The target is a succinyltransferase-like protein from Pseudomonadota, or possibly one domain of it. The site spans loops, short strands and a neighbouring helix, and the binder is a nanobody. Structures and outcomes here all come from comparing computed models, and none is measured.

Target sequence: MRFISAFKNKIAITCKNMRGRNNVRSTHVSTKAIGASIGIETLYETHVDSESRIGSYTYIGEHTNITKSNIGRFCSIANNVSIGQGEHVLDHISTSSIFYKTPWKTLTQHDCNIESDVWIGVDAVILRGVNVGFGAVIAANAVVTKDVPPFAIVGGVPARLIRYRFSADDQNLILASRWWEHEHHEAKSIIQQLEVNISRSKQ

Starting nanobody: EVQLVESGGGVVQPGGSLRLSCVASRITVSKISMAWYRQTPGNQRDWLATILILGRIVYADSVKGRFTVSRDNAKNTVYLQMNSLRPEDTALYYCRDSLGRYWGQGTLVTVSS

Computed backbone of the complex, before any changes:
């Protein structure tokens, strides 16, 4: 049974790679998570379940585990990252999921969402129930237990704000451009214009 | 599959107000960035505003100060409050997942005397 399922998924991944110009190297990535996205790259031994979604142009390193999570466009997710793993109920007598009526539903009842242009460093953990805002940065080995605002850089265990990448005014300018909603070549052009505009405003 | 349904359009005189609604099904509006667009015949869709997952809102210059976006998570609905309407605001209004995956059917707003 496992060999038949692995073979069928390998064929399906190959089709997604051809149609979307994706480079998905792991057979543990669900084709439902890829959907119609293009330009995705994943390395080996990365797991992404069928209730997850991966946006176009997102890179995912090796040995990363993504469970029932929405991942935006143009993200960079490094190796050995855990996103949205199951969360046990703490106020029951037992923490064991063997006693849950519907284990999958209970363990994954809270959301986990990563917006576009997020960078997640190697060995980071994003707990279930967390939303990571546009353009945020998660430092290596961080444990993220709370929502991360757009453009924030966070690190540590538990993760805390280090700083923002841009001023509030520059954040608004970048967001209004909607650069990440475009395909790669047009996004590049928009980014180049933003760099000029932001540089001029600082003079 | 995911569905987005706009409503609240209609005919209004210049200077008037309308509130548009975008009700989502099979997707939760708090889990995804949502945007408003409008389209006139023969033209591309114009972006108006985006609300990010954590509540940050960004507006196009053409509507800033006149239009306001809000979100009601309990009703799974995003709103566009349009004030000080002008004839050039006449258009078909759409909500959309800002990742570009889902469009609504649109609701027509006509501003005329």
């Amino acid at each position: 049974m496992r060999f038949i399922s692995a073979f069928k998924n390998k064929i399906a991944i190959t089709c997604k790679n051809m149609r979307g110009r994706n480079n998905v190297r792991s057979t543990h990535v669900s084709t439902k998570a890829i959907g119609a996205s293009i330009g995705i790259e994943t390395l080996y031994e990365t797991h992404v379940d069928s209730e997850s979604r991966i946006g176009s142009y997102t890179y995912i390193g090796e040995h990363t585990n993504i469970t029932k999570s929405n991942i935006g466009r143009f993200c960079s997710i490094a190796n050995n990252v855990s996103i949205g793993q199951g969360e046990h109920v703490l106020d029951h007598i037992s923490t064991s999921s063997i006693f849950y009526k519907t284990p999958w539903k209970t363990l994954t009842q809270h959301d986990c969402n990563i917006e576009s242009d997020v960078w997640i460093g190697v060995d980071a953990v994003i707990l279930r129930g967390v939303n990571v805002g546009f353009g945020a940065v998660i430092a290596a080995n961080a444990v993220v237990t709370k929502d991360v605002p757009p453009f924030a850089i966070v690190g540590g265990v538990p993760a805390r704000l280090i700083r923002y990448r841009f001023s509030a005014d520059d954040q608004n300018l970048i967001l209004a451009s909607r650069w990440w909603e475009h395909e790669h070549h047009e996004a590049k052009s928009i980014i180049q214009q933003l760099e000029v505009n932001i540089s001029r405003s600082k003079q | 599959e995911v569905q987005l349904v706009e409503s609240g359009g209609g005919v209004v005189q210049p200077g008037g107000s309308l509130r548009l609604s975008c009700v989502a099904s099979r997707i939760t509006v708090s889990k995804i960035s949502m945007a408003w667009y409008r389209q006139t015949p023969g033209n591309q869709r114009d972006w108006l505003a985006t609300i990010l997952i954590l509540g940050r809102i960004v507006y196009a210059d053409s509507v800033k100060g006149r239009f306001t976006v809000s979100r009601d998570n309990a009703k799974n609905t995003v709103y566009l409050q349009m004030n000080s309407l002008r004839p050039e605001d006449t258009a078909l209004y759409y909500c959309r997942d800002s990742l570009g995956r889902y469009w609504g059917q649109g609701t027509l707003v006509t501003v005329s005397s």

Residues are numbered sequentially along each chain, without an antibody numbering scheme. Every edit is to the binder and is judged against the working design, the best so far.

## Round 1: position 54

Binder Leu54, in CDR2, rests against target Asn131 and Asp147. Is p.Leu54Met likely to harm binding?

No, it is likely neutral, and leucine stays. Methionine keeps both neighbours, reaches target Val132, Gly133 and Val148, and makes a backbone hydrogen bond to Glu115. Binder Ser33 loses its own bond to that glutamate, so gains and losses may cancel.

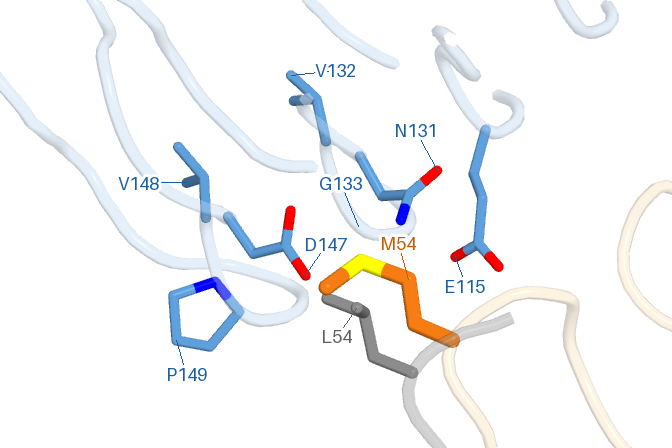
The p.Leu54Met edit near target Asn131 and Asp147, with the old side chain gray, the new one orange and target residues blue. These views use one predicted model apiece and draw its polar contacts as dashes; only those that persist from model to model count as bonds in the text.

## Round 2: position 98

Binder Ser98, in CDR3, only grazes target Glu181. What's the verdict on p.Ser98Arg?

Very unfavourable, with much weaker predicted binding. The variant cannot be placed reliably on the target. Despite the nearby acid, arginine may be too large here.

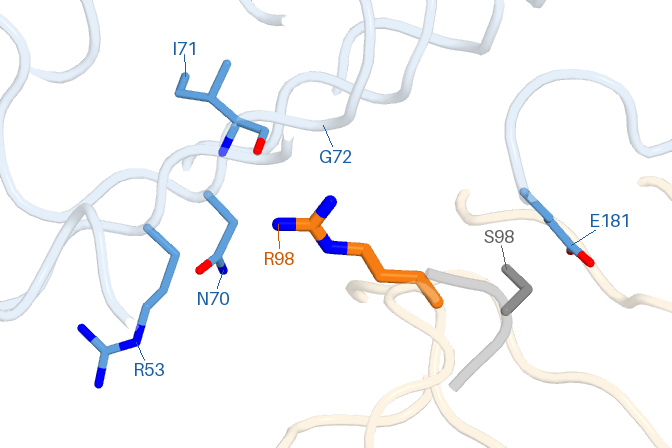
The p.Ser98Arg variant laid onto the earlier pose, near target Arg53, Asn70 and Glu181.

## Round 3: position 56

Binder Arg56, in CDR2, hydrogen-bonds to Gln171 on the target helix. Which is predicted to bind more tightly, the p.Arg56Ser variant or the working design?

The working design, by far. No dependable pose emerges with serine, which is probably too short to reach the helix.

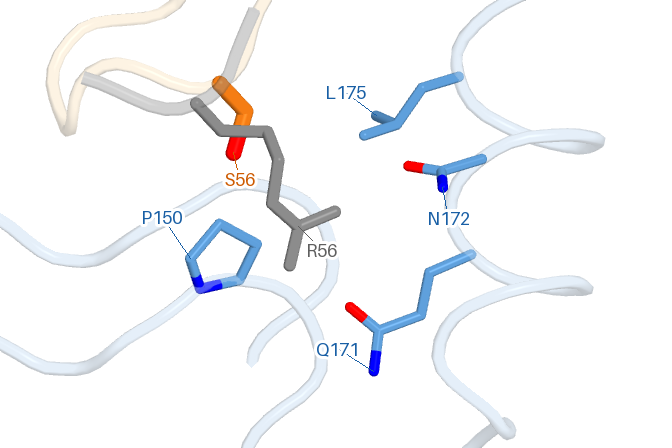
The p.Arg56Ser edit beside target Pro150, Gln171, Asn172 and Leu175.

## Round 4: position 32

Binder Ile32, in CDR1, has no consistent target contact. How does p.Ile32Trp compare with the working design?

It probably outperforms it, and is carried forward. Tryptophan hydrogen-bonds to target Asp111 and lies against Asn113. The pose shifts, and binder Lys31 moves its salt bridge from target Asp111 to Asp147. A broad ring with a hydrogen-bond donor seems to suit this polar patch.

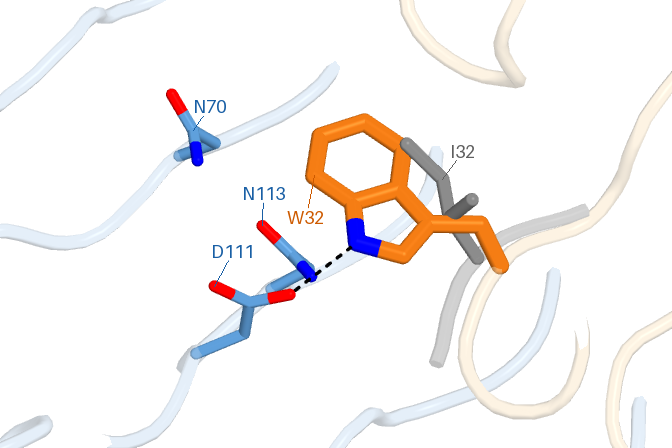
The p.Ile32Trp edit near target Asp111 and Asn113, with the old binder laid onto the new pose.

## Round 5: position 31

Besides pairing with target Asp147, binder Lys31 hydrogen-bonds to Asn131 and the Gly129 backbone. Is p.Lys31Arg expected to compromise recognition?

Yes, predicted recognition suffers, so lysine stays. Arginine pairs with target Asp111 instead, giving up those contacts. Charge alone seems insufficient, and lysine's compact tip may fit better near target Asp147.

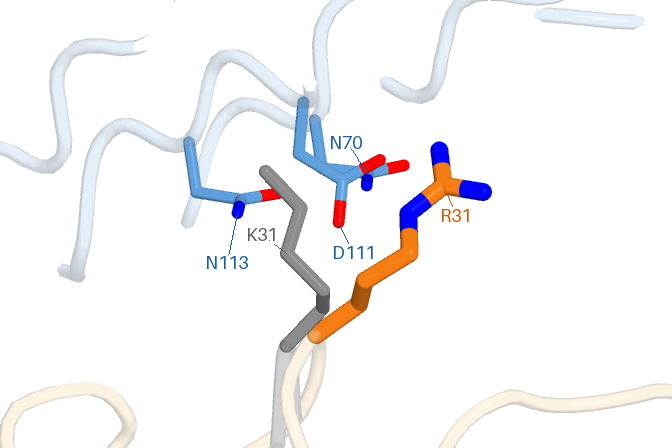
The p.Lys31Arg edit near target Asp111 and Asn113, with the old binder laid onto the new pose.

## Round 6: position 56

Binder Arg56 both leans on and hydrogen-bonds to target Gln171. Is p.Arg56Gln likely to harm binding?

Yes, it is likely very harmful. Glutamine settles against target Pro150, the pose shifts, and binder Lys31 and Trp32 lose target Asp147 and Asn113, respectively. Polarity apparently cannot replace arginine's reach and charge.

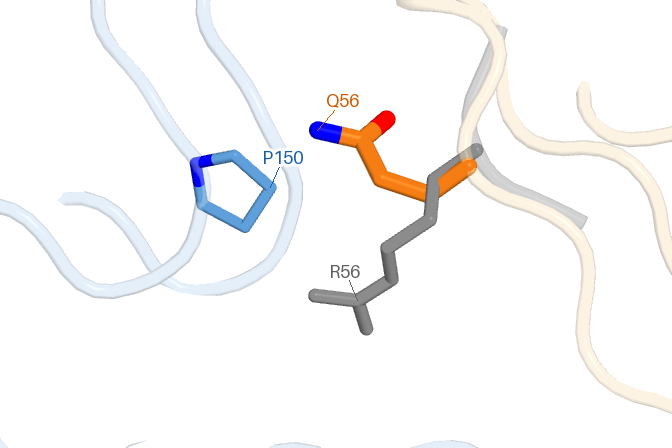
The p.Arg56Gln edit beside target Pro150, with the old binder laid onto the new pose.

## Round 7: position 56

Binder Arg56 still holds target Gln171. What's the verdict on p.Arg56His?

Strongly unfavourable, with much weaker binding expected. Histidine also falls back onto target Pro150, with a shifted pose and the same CDR1 losses. Its short, mostly uncharged side chain seems unable to hold the helix.

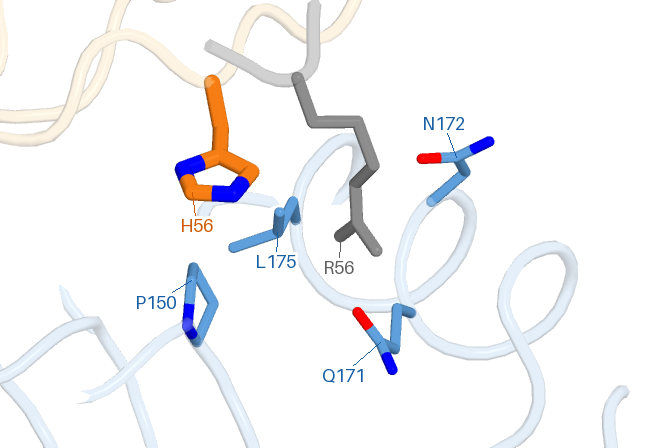
The p.Arg56His edit near target Pro150, Gln171, Asn172 and Leu175.

## Round 8: positions 52 and 99

Binder Leu52, in CDR2, lies against target Pro150 and Leu175, while binder Leu99, in CDR3, touches target Asn70. Which is predicted to bind more tightly, the working design or a variant with p.Leu52Asp and p.Leu99Phe?

The variant, and both edits are kept. Aspartate only brushes target Pro150. Phenylalanine spreads across target Asn70 to Gly72 and Asn113 to Glu115, and its backbone hydrogen-bonds to target Arg53. That wider packing could explain the gain, but this round cannot separate the edits.

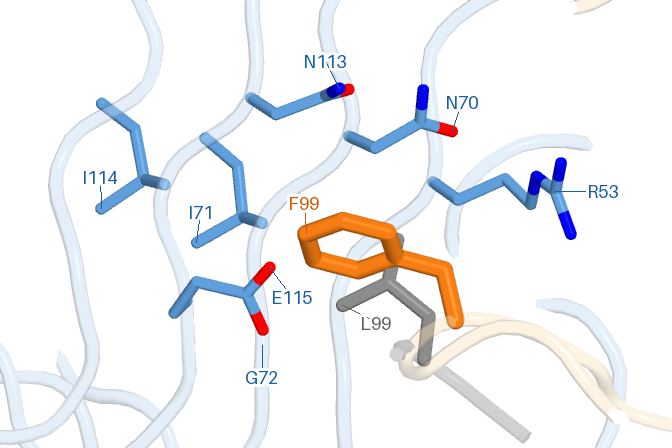
The p.Leu99Phe edit among target Arg53, Asn70 to Gly72 and Asn113 to Glu115.

## Round 9: position 33

Binder Ser33, in CDR1, now makes only faint contact with target Glu115. How does p.Ser33Arg fare against the working design?

It probably underperforms badly. Arginine forms a salt bridge with target Glu115 but brings its positive charge close to target Arg178, and binder Arg56 loses a hydrogen bond to target Asn172. Crowding and repulsion may outweigh the new pairing.

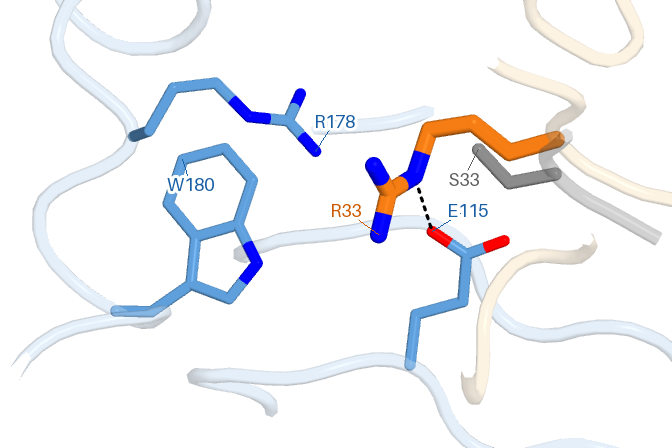
The p.Ser33Arg edit near target Glu115, Arg178 and Trp180.

## Round 10: position 99

Binder Phe99 covers the target stretches around Ile71 and Ile114. Is the reversal p.Phe99Leu expected to compromise recognition?

Yes, modelled recognition declines. Leucine touches only target Asn70, and the backbone bond to target Arg53 disappears. Since binder Asp52 remains, this isolates a benefit from phenylalanine, probably through its broad, flat ring.

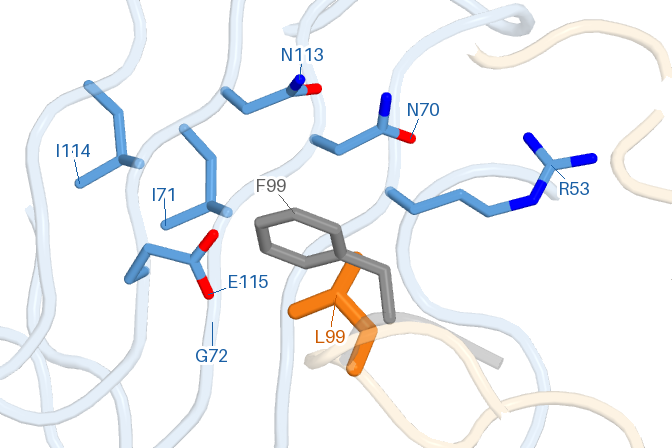
The p.Phe99Leu edit among target Arg53, Asn70 to Gly72 and Asn113 to Glu115.

## Round 11: position 99

Binder Phe99 combines that packing with its backbone bond to target Arg53. Is p.Phe99Met likely to harm binding?

Yes, it is likely harmful, so phenylalanine stays. Methionine lies against the same target residues but lacks the backbone bond, and binder Ser98 lets go of target Glu115. A rigid ring may hold CDR3 in place better than a flexible chain.

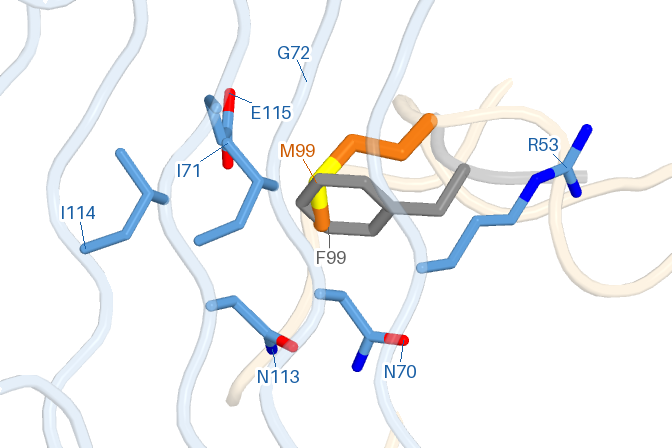
The p.Phe99Met edit among target Arg53, Asn70 to Gly72 and Asn113 to Glu115.

## Round 12: positions 33 and 99

Binder Ser33 skims target Glu115, which binder Phe99 also covers. What's the verdict on p.Ser33Phe together with p.Phe99Met?

Very unfavourable, with far weaker predicted binding. The pair yields no trustworthy pose. Methionine alone costs less, which suggests that bulk at binder position 33 adds to the damage.

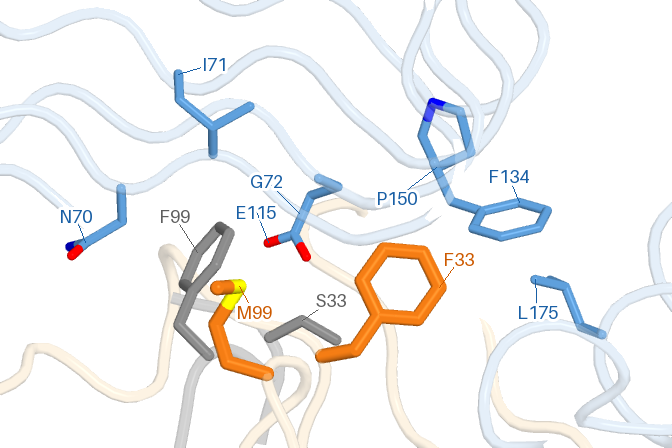
The p.Ser33Phe and p.Phe99Met edits near target Asn70, Glu115, Phe134 and Pro150.

## Round 13: positions 28 and 33

In CDR1, binder Thr28 and Ser33 lightly touch target Asp111 and Glu115, respectively. Which is predicted to bind more tightly, the working design or a variant with p.Thr28Val and p.Ser33Asn?

The working design, by a wide margin. Valine finds no steady partner, asparagine just grazes target Glu115 and Phe134, and binder Trp32 loses target Asp111. CDR1 seems disturbed, though either edit could be responsible.

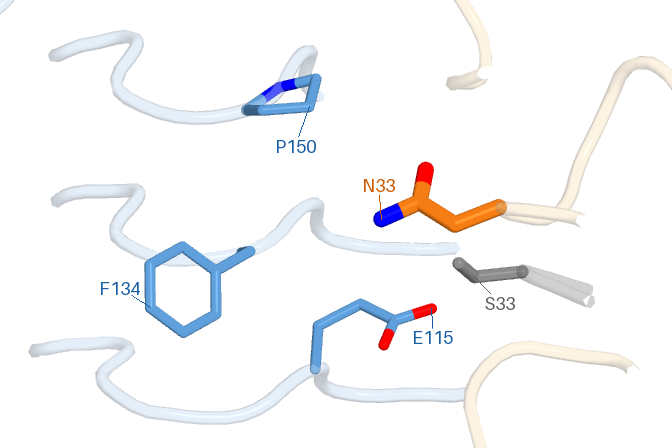
The p.Ser33Asn edit near target Glu115, Phe134 and Pro150.

## Round 14: position 56

Binder Arg56 now hydrogen-bonds to target Gln171 and Asn172. How does p.Arg56Thr compare with the working design?

It probably falls far short. Threonine makes no lasting target contact, and binder Trp32 leaves target Asn113. Like the earlier replacements, it seems too short to secure the helix.

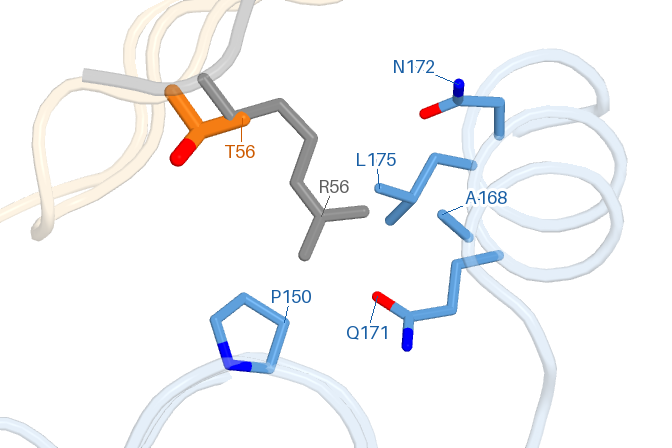
The p.Arg56Thr edit near target Ala168, Gln171, Asn172 and Leu175.

## Round 15: position 98

Binder Ser98 now hydrogen-bonds to target Glu115. Is p.Ser98Asn expected to compromise recognition?

Yes, predicted recognition drops sharply. Asparagine keeps the bond, although binder Trp32 loses target Asn113 and binder Arg101 trades the target Ala33 backbone for Asn70. These contacts hardly explain so large a drop, but as with arginine, space may be limiting.

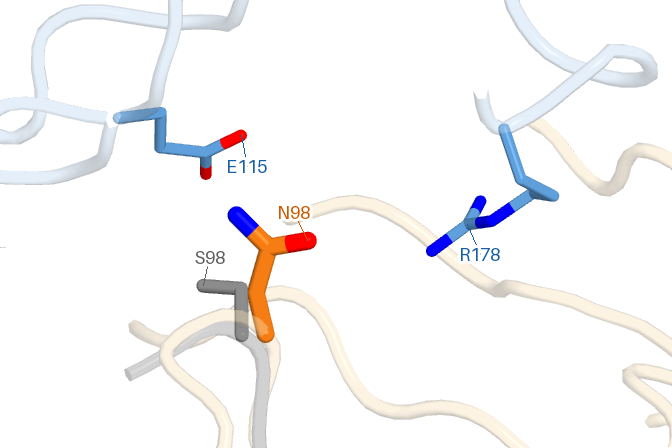
The p.Ser98Asn edit near target Glu115 and Arg178.

## Round 16: position 54

In the current pose, binder Leu54 rests on target Pro149. Is p.Leu54Phe likely to harm binding?

No, it is likely beneficial, and is kept. Phenylalanine lies along target Asp147, Val148, Pro149 and Pro150. Aromatic rings stack well on prolines, which may explain a gain that methionine did not give in the earlier pose.

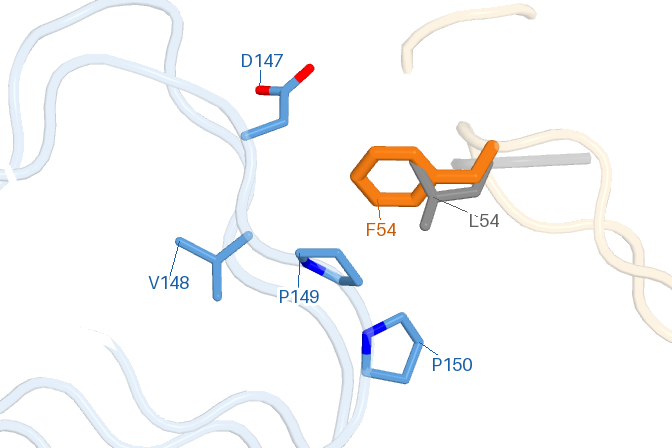
The p.Leu54Phe edit along target Asp147, Val148, Pro149 and Pro150.

## What the target asks of a binder

The best design carries p.Ile32Trp, p.Leu52Asp, p.Leu54Phe and p.Leu99Phe. It is predicted to bind far better than the starting nanobody, with a confidently modelled interface.

Final nanobody: EVQLVESGGGVVQPGGSLRLSCVASRITVSKWSMAWYRQTPGNQRDWLATIDIFGRIVYADSVKGRFTVSRDNAKNTVYLQMNSLRPEDTALYYCRDSFGRYWGQGTLVTVSS

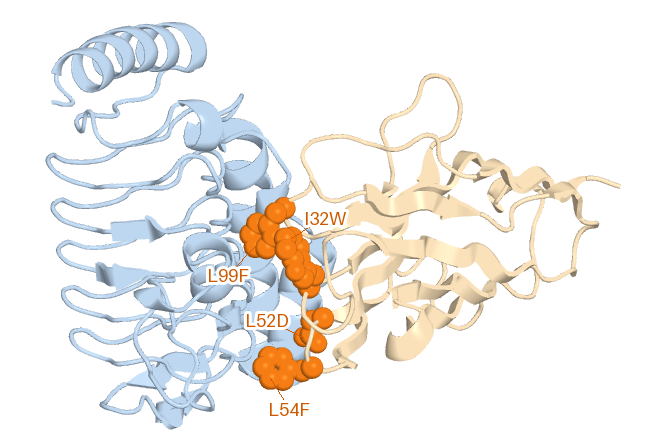
The final complex, with the target pale blue, the binder pale orange and side chains that differ from the start as orange spheres.

The predictions favor aromatic side chains at three binder positions: Trp32 against target Asp111 and Asn113, Phe54 along the target's Pro149 and Pro150 loop, and Phe99 across the stretches around target Ile71 and Ile114. They also favor long, basic side chains in binder Lys31, paired with target Asp147, and Arg56, reaching target Gln171 and Asn172.

Binder positions 33 and 98 appear to need small, polar serines beside target Glu115. Framework Tyr37 and Trp47 meet the target around Glu181 and Arg178, but their importance is untested, as is the separate value of binder Asp52.

The models argue against shortening binder Arg56, enlarging either serine, swapping Lys31 for arginine or replacing Phe99 with an aliphatic side chain. Even an edit that adds a salt bridge can lower predicted binding, so the whole interface needs checking after each change.